# Substitutions in a nanobody against a cyanobacterial STAS/SEC14 domain-containing protein

A glutamate projected from a helix of the target, a STAS/SEC14 domain-containing protein from Cyanophyceae, and met both CDR1 and CDR2 of the starting nanobody.

Target sequence: MQASTKQLLNAIAQMPQPELEIFIDQVLKLRAQRQAPSLSPAESQLLLKLNQGIPADLQHRFHELVAKRQALTLSEVEHAELIQIGDCIEQLDAERIEHLAALAKLRQRSLREIMQDLGIQPPACV

Starting nanobody: EVQLLESGGGLVQPGGSLRLSCAASGFTFSEYLMYWVRQAPGKGPEWVSTILRRNGKTYYADSVKGRFTISRDNSKNTLYLQMNSLRAEDTAVYYCAKGNGGGYEAFFNYRGQGTLVTVSS

Computed backbone of the complex, before any changes:
Amino acid sequence: MQASTKQLLNAIAQMPQPELEIFIDQVLKLRAQRQAPSLSPAESQLLLKLNQGIPADLQHRFHELVAKRQALTLSEVEHAELIQIGDCIEQLDAERIEHLAALAKLRQRSLREIMQDLGIQPPACV
Amino acid sequence: EVQLLESGGGLVQPGGSLRLSCAASGFTFSEYLMYWVRQAPGKGPEWVSTILRRNGKTYYADSVKGRFTISRDNSKNTLYLQMNSLRAEDTAVYYCAKGNGGGYEAFFNYRGQGTLVTVSS
Repeated sequence: MQASTKQLLNAIAQMPQPELEIFIDQVLKLRAQRQAPSLSPAESQLLLKLNQGIPADLQHRFHELVAKRQALTLSEVEHAELIQIGDCIEQLDAERIEHLAALAKLRQRSLREIMQDLGIQPPACV
Repeated sequence: EVQLLESGGGLVQPGGSLRLSCAASGFTFSEYLMYWVRQAPGKGPEWVSTILRRNGKTYYADSVKGRFTISRDNSKNTLYLQMNSLRAEDTAVYYCAKGNGGGYEAFFNYRGQGTLVTVSS
């Protein structure tokens, strides 16, 4: 093990737990990027799309408008905006299911197995 | 309470057609996206199709594109799946599911008892 690697491991060992969890996620993403030649172009594109979330600005505005609706302070213009943002979020969710199903097919796995592989919690057993 | 009741399954020859129905109650049907999911014997659940609440946009698994059509009738609180050009690999129990505005977790929590489709010569 190189001396520079030993220095990095020592620094990582000093990290607070929340910061360490974020760092591990970034390292896993870096490893996946270095291993991209081992994935087909179709798999790489699906994983990239699945790592995209709902844009933060859109999600923030959605929650803001929902709070105004609950407080009965939502204007007519804001009501139209809320409908539009809600439809956009719904479409992004539907597209994510489509991408999960496509990845499941490429890996010859079930949808549940792919969700587990990606760390997406399945619904509680009924 | 949310209730979903699937019907319309049966035995059909390859190349045949079936139309599945899902009667919904206990929620305002027109305000939720709806899904079809199927589970073949010995396999995990497979997403089939989605229809959005407002603009009626539809999504399909690659395995069913061009053969299956999802639709809804909000006046009857009913979801449909028109299945054409059926194949042996379409044999499964078909479930409808109610969206919860929160992606795939809701997808598993609101399905009915299912309706069996068997495609056999």

That glutamate was target Glu90. Numbering ran sequentially along each chain and followed no antibody scheme. All structures and outcomes here were computed, not measured. Each variant was built on, and compared with, the best design so far, called the incumbent.

## R53W and R54H

In CDR2, Arg53 formed salt bridges with target Asp87 and Glu90, while Arg54 paired with Asp87 and lay against Ile83. Predicted binding after R53W and R54H was greatly reduced. The variant could not be placed reliably on the target, possibly because that acidic patch had lost its positive partners.

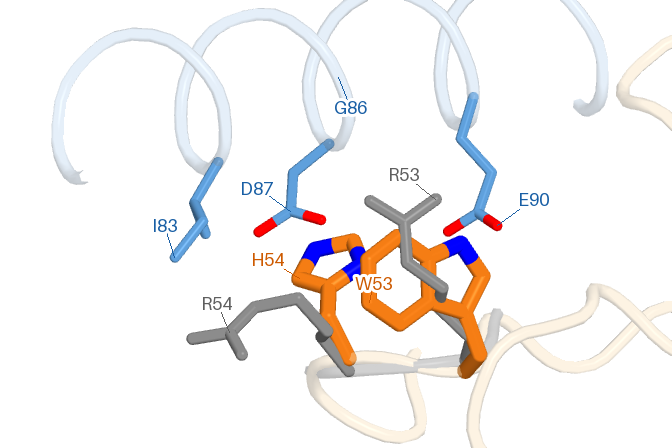
R53W and R54H overlaid on the incumbent's pose, with old side chains gray, new ones orange, and target Ile83, Asp87 and Glu90 blue. In every panel, a dashed line is a polar contact in that particular model; a bond that most other predictions lack is treated as absent in the text.

## Y35P, L52H, R54K and Y59W

Binder Tyr35 touched target Ile97. In CDR2, Leu52 met target Glu90 and Gln91, Arg54 met Ile83 and Asp87, and Tyr59 met Ala94 and Glu95. Modelled binding after these substitutions was far weaker. No dependable pose emerged to explain this, although proline may have disturbed the strand at position 35.

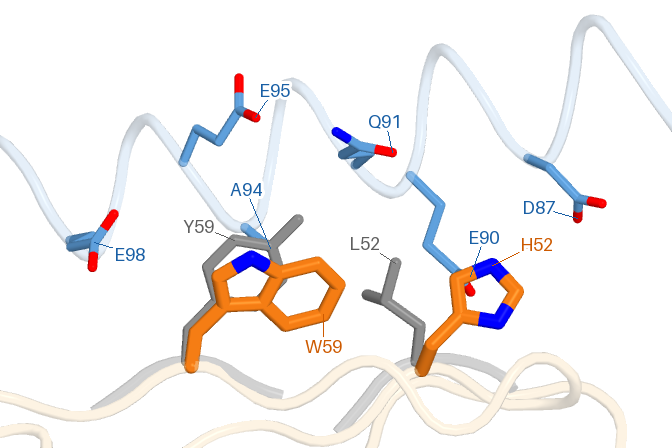
Y59W and L52H overlaid on the incumbent's pose, near target Glu90, Gln91, Ala94 and Glu95.

## L33A and F107L

Leu33 in CDR1 rested on target Glu90, and Phe107 in CDR3 on target Leu111. L33A with F107L was expected to improve binding, and this variant became the incumbent. Ala33 added a backbone hydrogen bond to Glu90, although binder Arg53 lost its salt bridge there. Leu107 reached target Ile97 as well as Leu111, suggesting that a branched side chain suited this aliphatic surface.

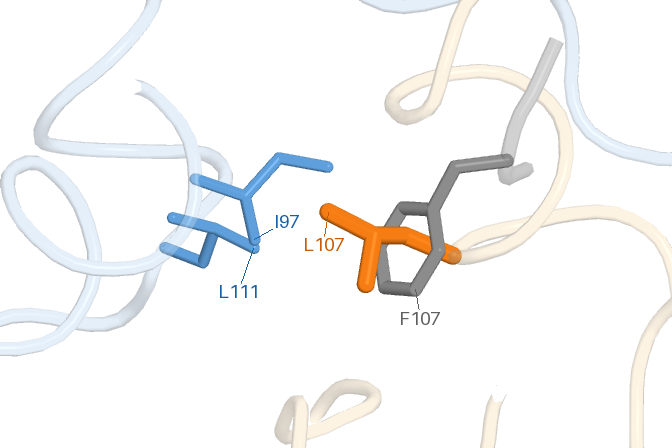
F107L beside target Ile97 and Leu111.

## Y59T and E105F

Binder Tyr59 covered target Ala94 and Glu95, and Glu105 in CDR3 touched target Pro123. With Y59T and E105F, predicted affinity fell sharply. Phe105 spread across target Met115 and Ile120 through Pro123, while Thr59 touched only Glu98. The added packing perhaps could not repay the loss of tyrosine's ring from the helix.

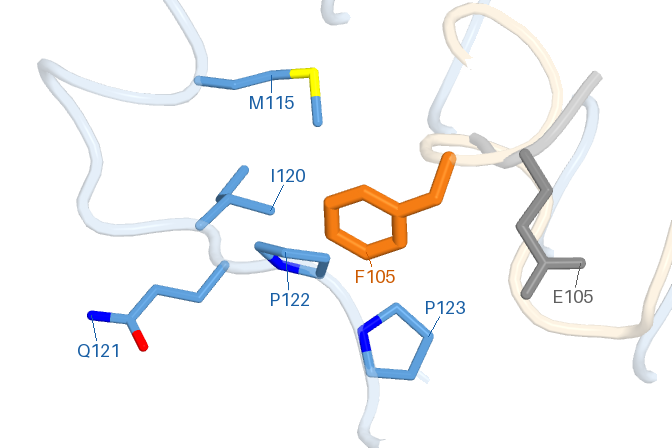
E105F beside target Met115 and Ile120 through Pro123.

## R54Y and F108I

Binder Arg54 paired with target Asp87, while Phe108 in CDR3 sat against target Arg112, Met115, Pro122 and Pro123. Computed binding after R54Y and F108I was much reduced. Tyr54 kept the packing on target Ile83 and Asp87 without the salt bridge, and Ile108 only grazed the surface. Lost charge, lost bulk or both could have been responsible.

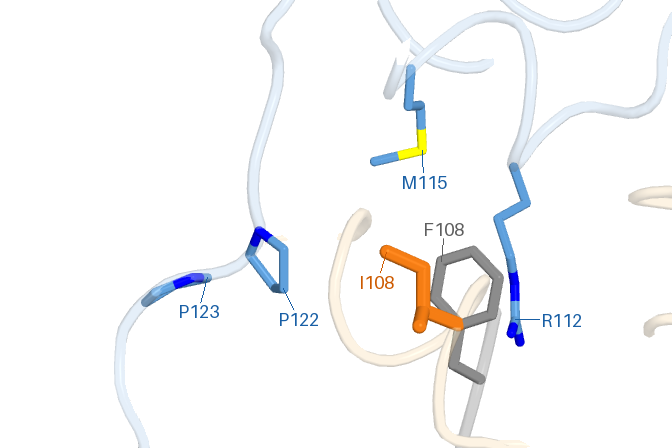
F108I beside target Arg112, Met115, Pro122 and Pro123.

## A33G, G101Y, Y104F and E105W

Binder Ala33 contacted target Glu90. In CDR3, Gly101 brushed target Asp93, Glu105 touched Pro123, and Tyr104 hydrogen-bonded to Arg96 amid hydrophobic residues. Predicted binding after these substitutions was stronger, and all were carried forward.

Tyr101 now lay on target Phe62, Gly86 and Glu90, and Trp105 extended over Met115, Ile120, Pro122 and Pro123. Gly33 kept its backbone hydrogen bond, whereas Phe104 lacked the hydroxyl for Arg96. Binder Gly102 gained a backbone hydrogen bond to Asp93, and Arg53 regained its Glu90 salt bridge. Broader coverage plausibly helped, but no substitution was isolated.

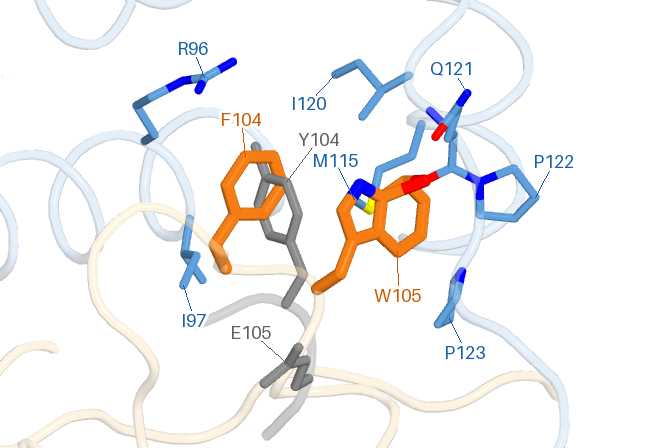
Y104F and E105W beside target Arg96, Ile97, Met115, Ile120 and Pro123.

## W105G and N109D

Binder Trp105 covered the target patch around Met115 and Pro122, while Asn109 in CDR3 skimmed target Pro123 and Val126. W105G with N109D was expected to leave binding about as it was, so the incumbent stayed. Gly105 and Asp109 scarcely reached the target, which suggested that tryptophan's broad contact had been worth little.

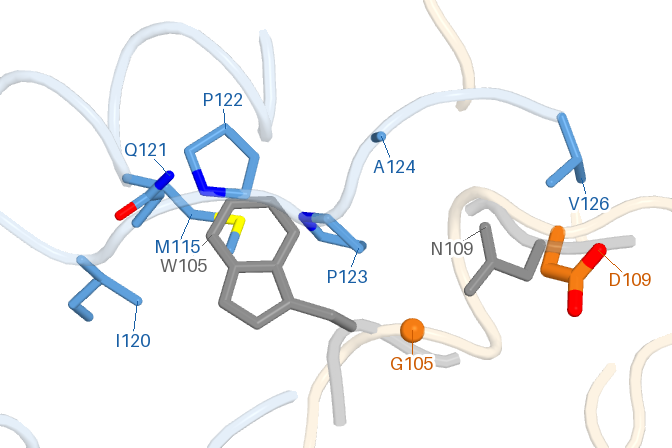
W105G and N109D beside target Met115, Pro122, Pro123 and Val126.

## F104Y and W105E

Binder Phe104 sat among target Arg96, Ile97, Leu100 and Ile120, with Trp105 on the adjoining Met115 patch. When the binder carried F104Y and W105E, both starting residues, its predicted affinity rose, making this the incumbent. Tyr104 restored the Arg96 hydrogen bond and reached target Met115 and Pro123, while Glu105 touched only Pro123. The hydroxyl may have anchored the ring, though the effects of the two substitutions were not separable.

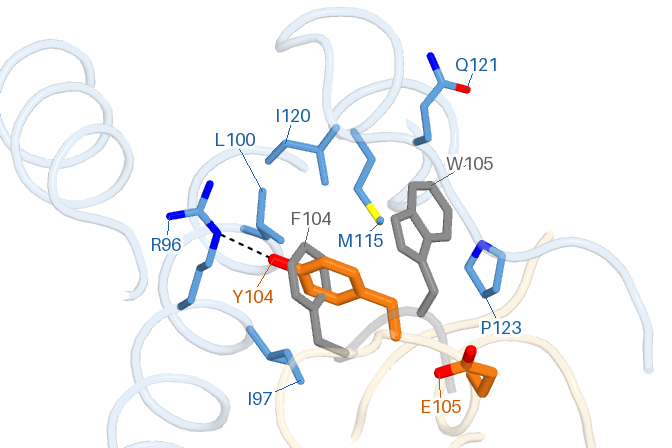
F104Y and W105E beside target Arg96, Leu100, Met115 and Pro123.

## G33D and N109S

Binder Gly33 made a backbone hydrogen bond to target Glu90. Binder Asn109 now bonded to the backbone of target Ala124 and rested on Val126. Modelled binding after G33D and N109S was greatly reduced. Asp33 put a negative charge beside Glu90, probably repelling it, and the shorter Ser109 held no lasting contact.

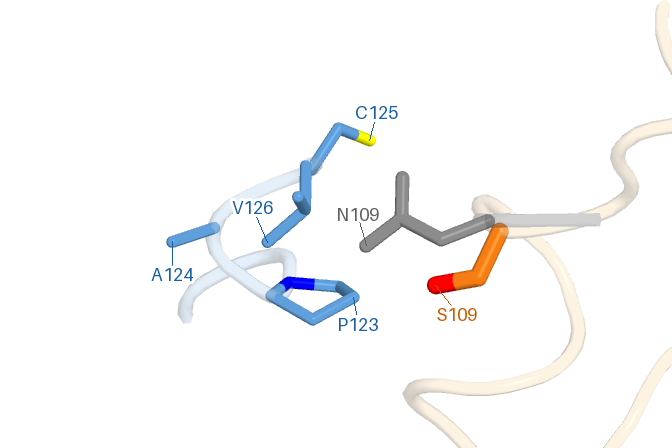
N109S near target Pro123 through Val126.

## L107R and N109S

Binder Leu107 lay against target Ile97 and Leu111, and Asn109 engaged Ala124 and Val126. Computed binding after L107R and N109S was far weaker. Neither new residue settled on the target, and binder Tyr101 lost target Phe62 and Ile89. Arginine's charge likely suited the hydrophobic patch poorly, and the missing asparagine bond may have added to the cost.

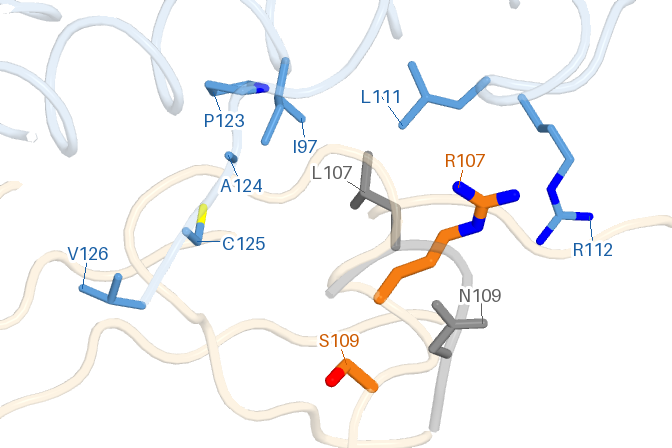
L107R and N109S near target Ile97, Leu111, Ala124 and Val126.

## G33R and Y101W

Binder Gly33 bonded to target Glu90, and Tyr101 covered target Phe62, Gly86 and Ile89. G33R with Y101W was expected to weaken binding. Arg33 gained a salt bridge to target Asp93, and Trp101 kept tyrosine's partners. However, backbone hydrogen bonds involving binder positions 33, 53 and 102 disappeared, so the extra bulk may have displaced the loops.

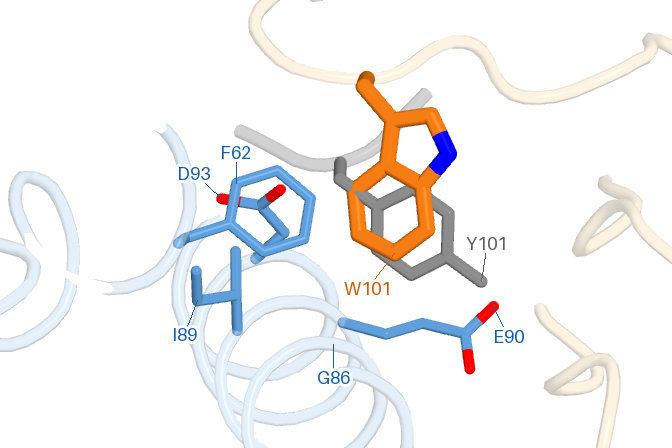
Y101W beside target Phe62, Gly86, Ile89 and Glu90.

## R54H, Y59H, Y101S and G102R

Binder Arg54 paired with target Asp87, Tyr59 covered Ala94 and Glu95, Tyr101 occupied the Phe62 patch, and Gly102 bonded to Asp93. With these substitutions, predicted affinity fell steeply. His59 found a hydrogen bond to target Glu98, but His54 made no salt bridge, and Ser101 and Arg102 made only glancing contact. The losses across CDR2 and CDR3 probably accumulated.

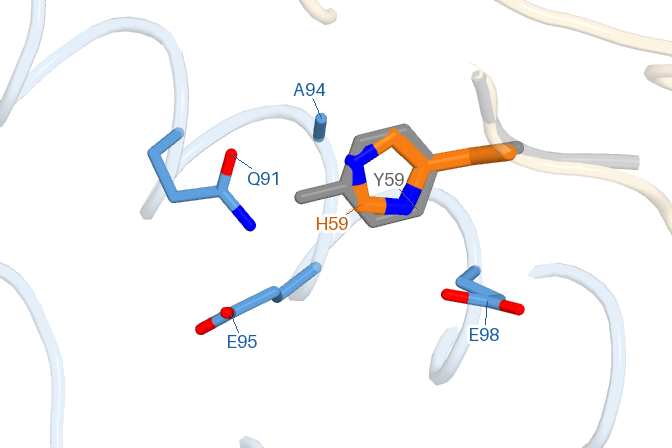
Y59H beside target Ala94, Glu95 and Glu98.

## Y35D and Y59R

Binder Tyr35 leaned on target Ile97, and Tyr59 on target Ala94 and Glu95. Predicted binding after Y35D and Y59R was severely reduced. The pose was too uncertain to assign contacts, though exchanging aromatic rings for charges could have removed useful packing.

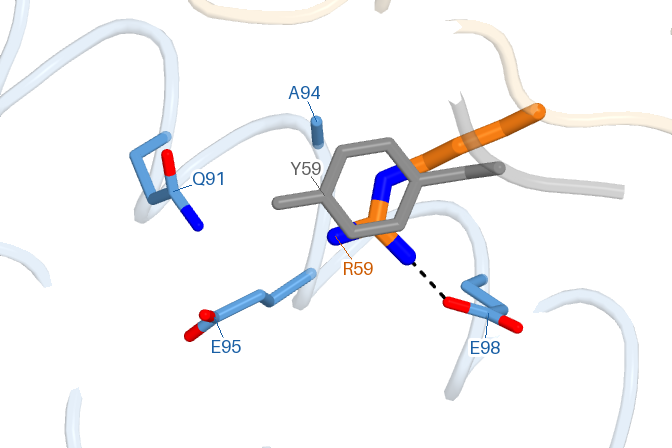
Y59R with target Gln91, Ala94, Glu95 and Glu98.

## Y32L, R54H, N100V and F108W

Binder Tyr32 grazed target Glu90, and Asn100 in CDR3 had no consistent partner. Binder Arg54 paired with Asp87, while Phe108 met target Leu111, Arg112, Met115 and Pro123. Modelled binding after these substitutions was much weaker. Leu32 and Val100 remained peripheral, His54 traded the salt bridge for a hydrogen bond to Glu90, and Trp108 met only Met115 and Pro122. The latter two changes seemed the likelier causes.

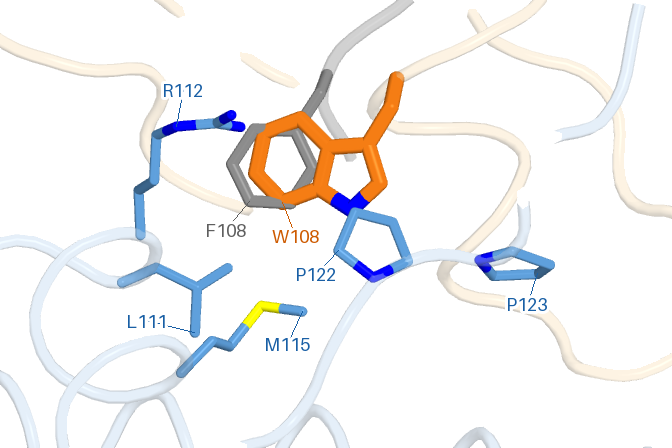
F108W near target Leu111, Arg112, Met115 and Pro122.

## E31D and R54Y

Glu31 in CDR1 lightly touched target Arg69, and binder Arg54 engaged target Ile83 and Asp87. E31D with R54Y was expected to weaken binding. Asp31 kept no stable contact, and Tyr54 lay on Asp87 and hydrogen-bonded to target Gln91. That bond apparently did not make up for the salt bridge and the contacts lost by neighbouring binder Arg53.

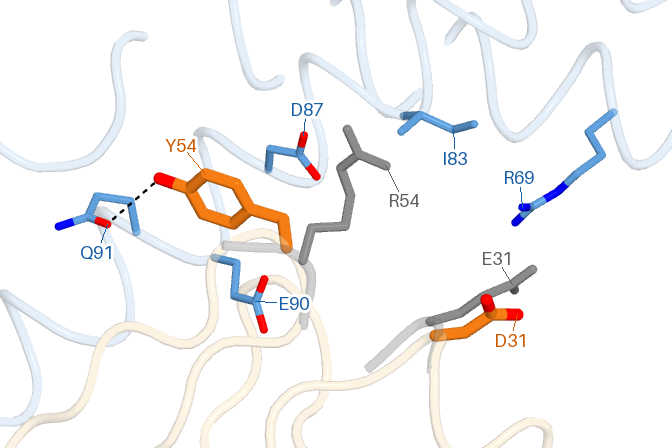
R54Y and E31D near target Arg69, Ile83, Asp87 and Gln91.

## The final design and what the predictions favored

The best design was the F104Y and W105E variant, predicted to bind far better than the start, with moderate confidence in its interface. Its net substitutions were L33G, G101Y and F107L.

Final sequence: EVQLLESGGGLVQPGGSLRLSCAASGFTFSEYGMYWVRQAPGKGPEWVSTILRRNGKTYYADSVKGRFTISRDNSKNTLYLQMNSLRAEDTAVYYCAKGNYGGYEALFNYRGQGTLVTVSS

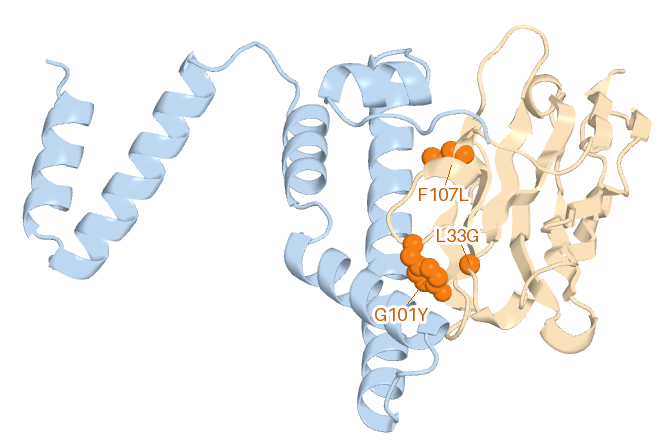
The final complex, with the target pale blue, the binder pale orange, and side chains that differ from the start as orange spheres.

Because substitutions always came in groups, preferences at single positions remained inferences. Opposite target Asp87 and Glu90, the predictions favored arginines at binder positions 53 and 54, and a small, uncharged residue at 33. Along the same helix they favored tyrosines at 35, 59 and 101, with Gly102 bonding through its backbone. Framework Trp47 and Lys65 also contacted the helix but were never varied.

On the hydrophobic surface around target Ile97, Leu111 and Met115, they favored binder Tyr104 with its hydroxyl, aliphatic Leu107 and aromatic Phe108, with Asn109 bonding to the nearby target backbone. Bulk at binder position 105 brought no evident benefit. The predictions argued against replacing Arg54, placing charge at 33 or 107, and shrinking the aromatic side chains at 35, 59, 101 and 108.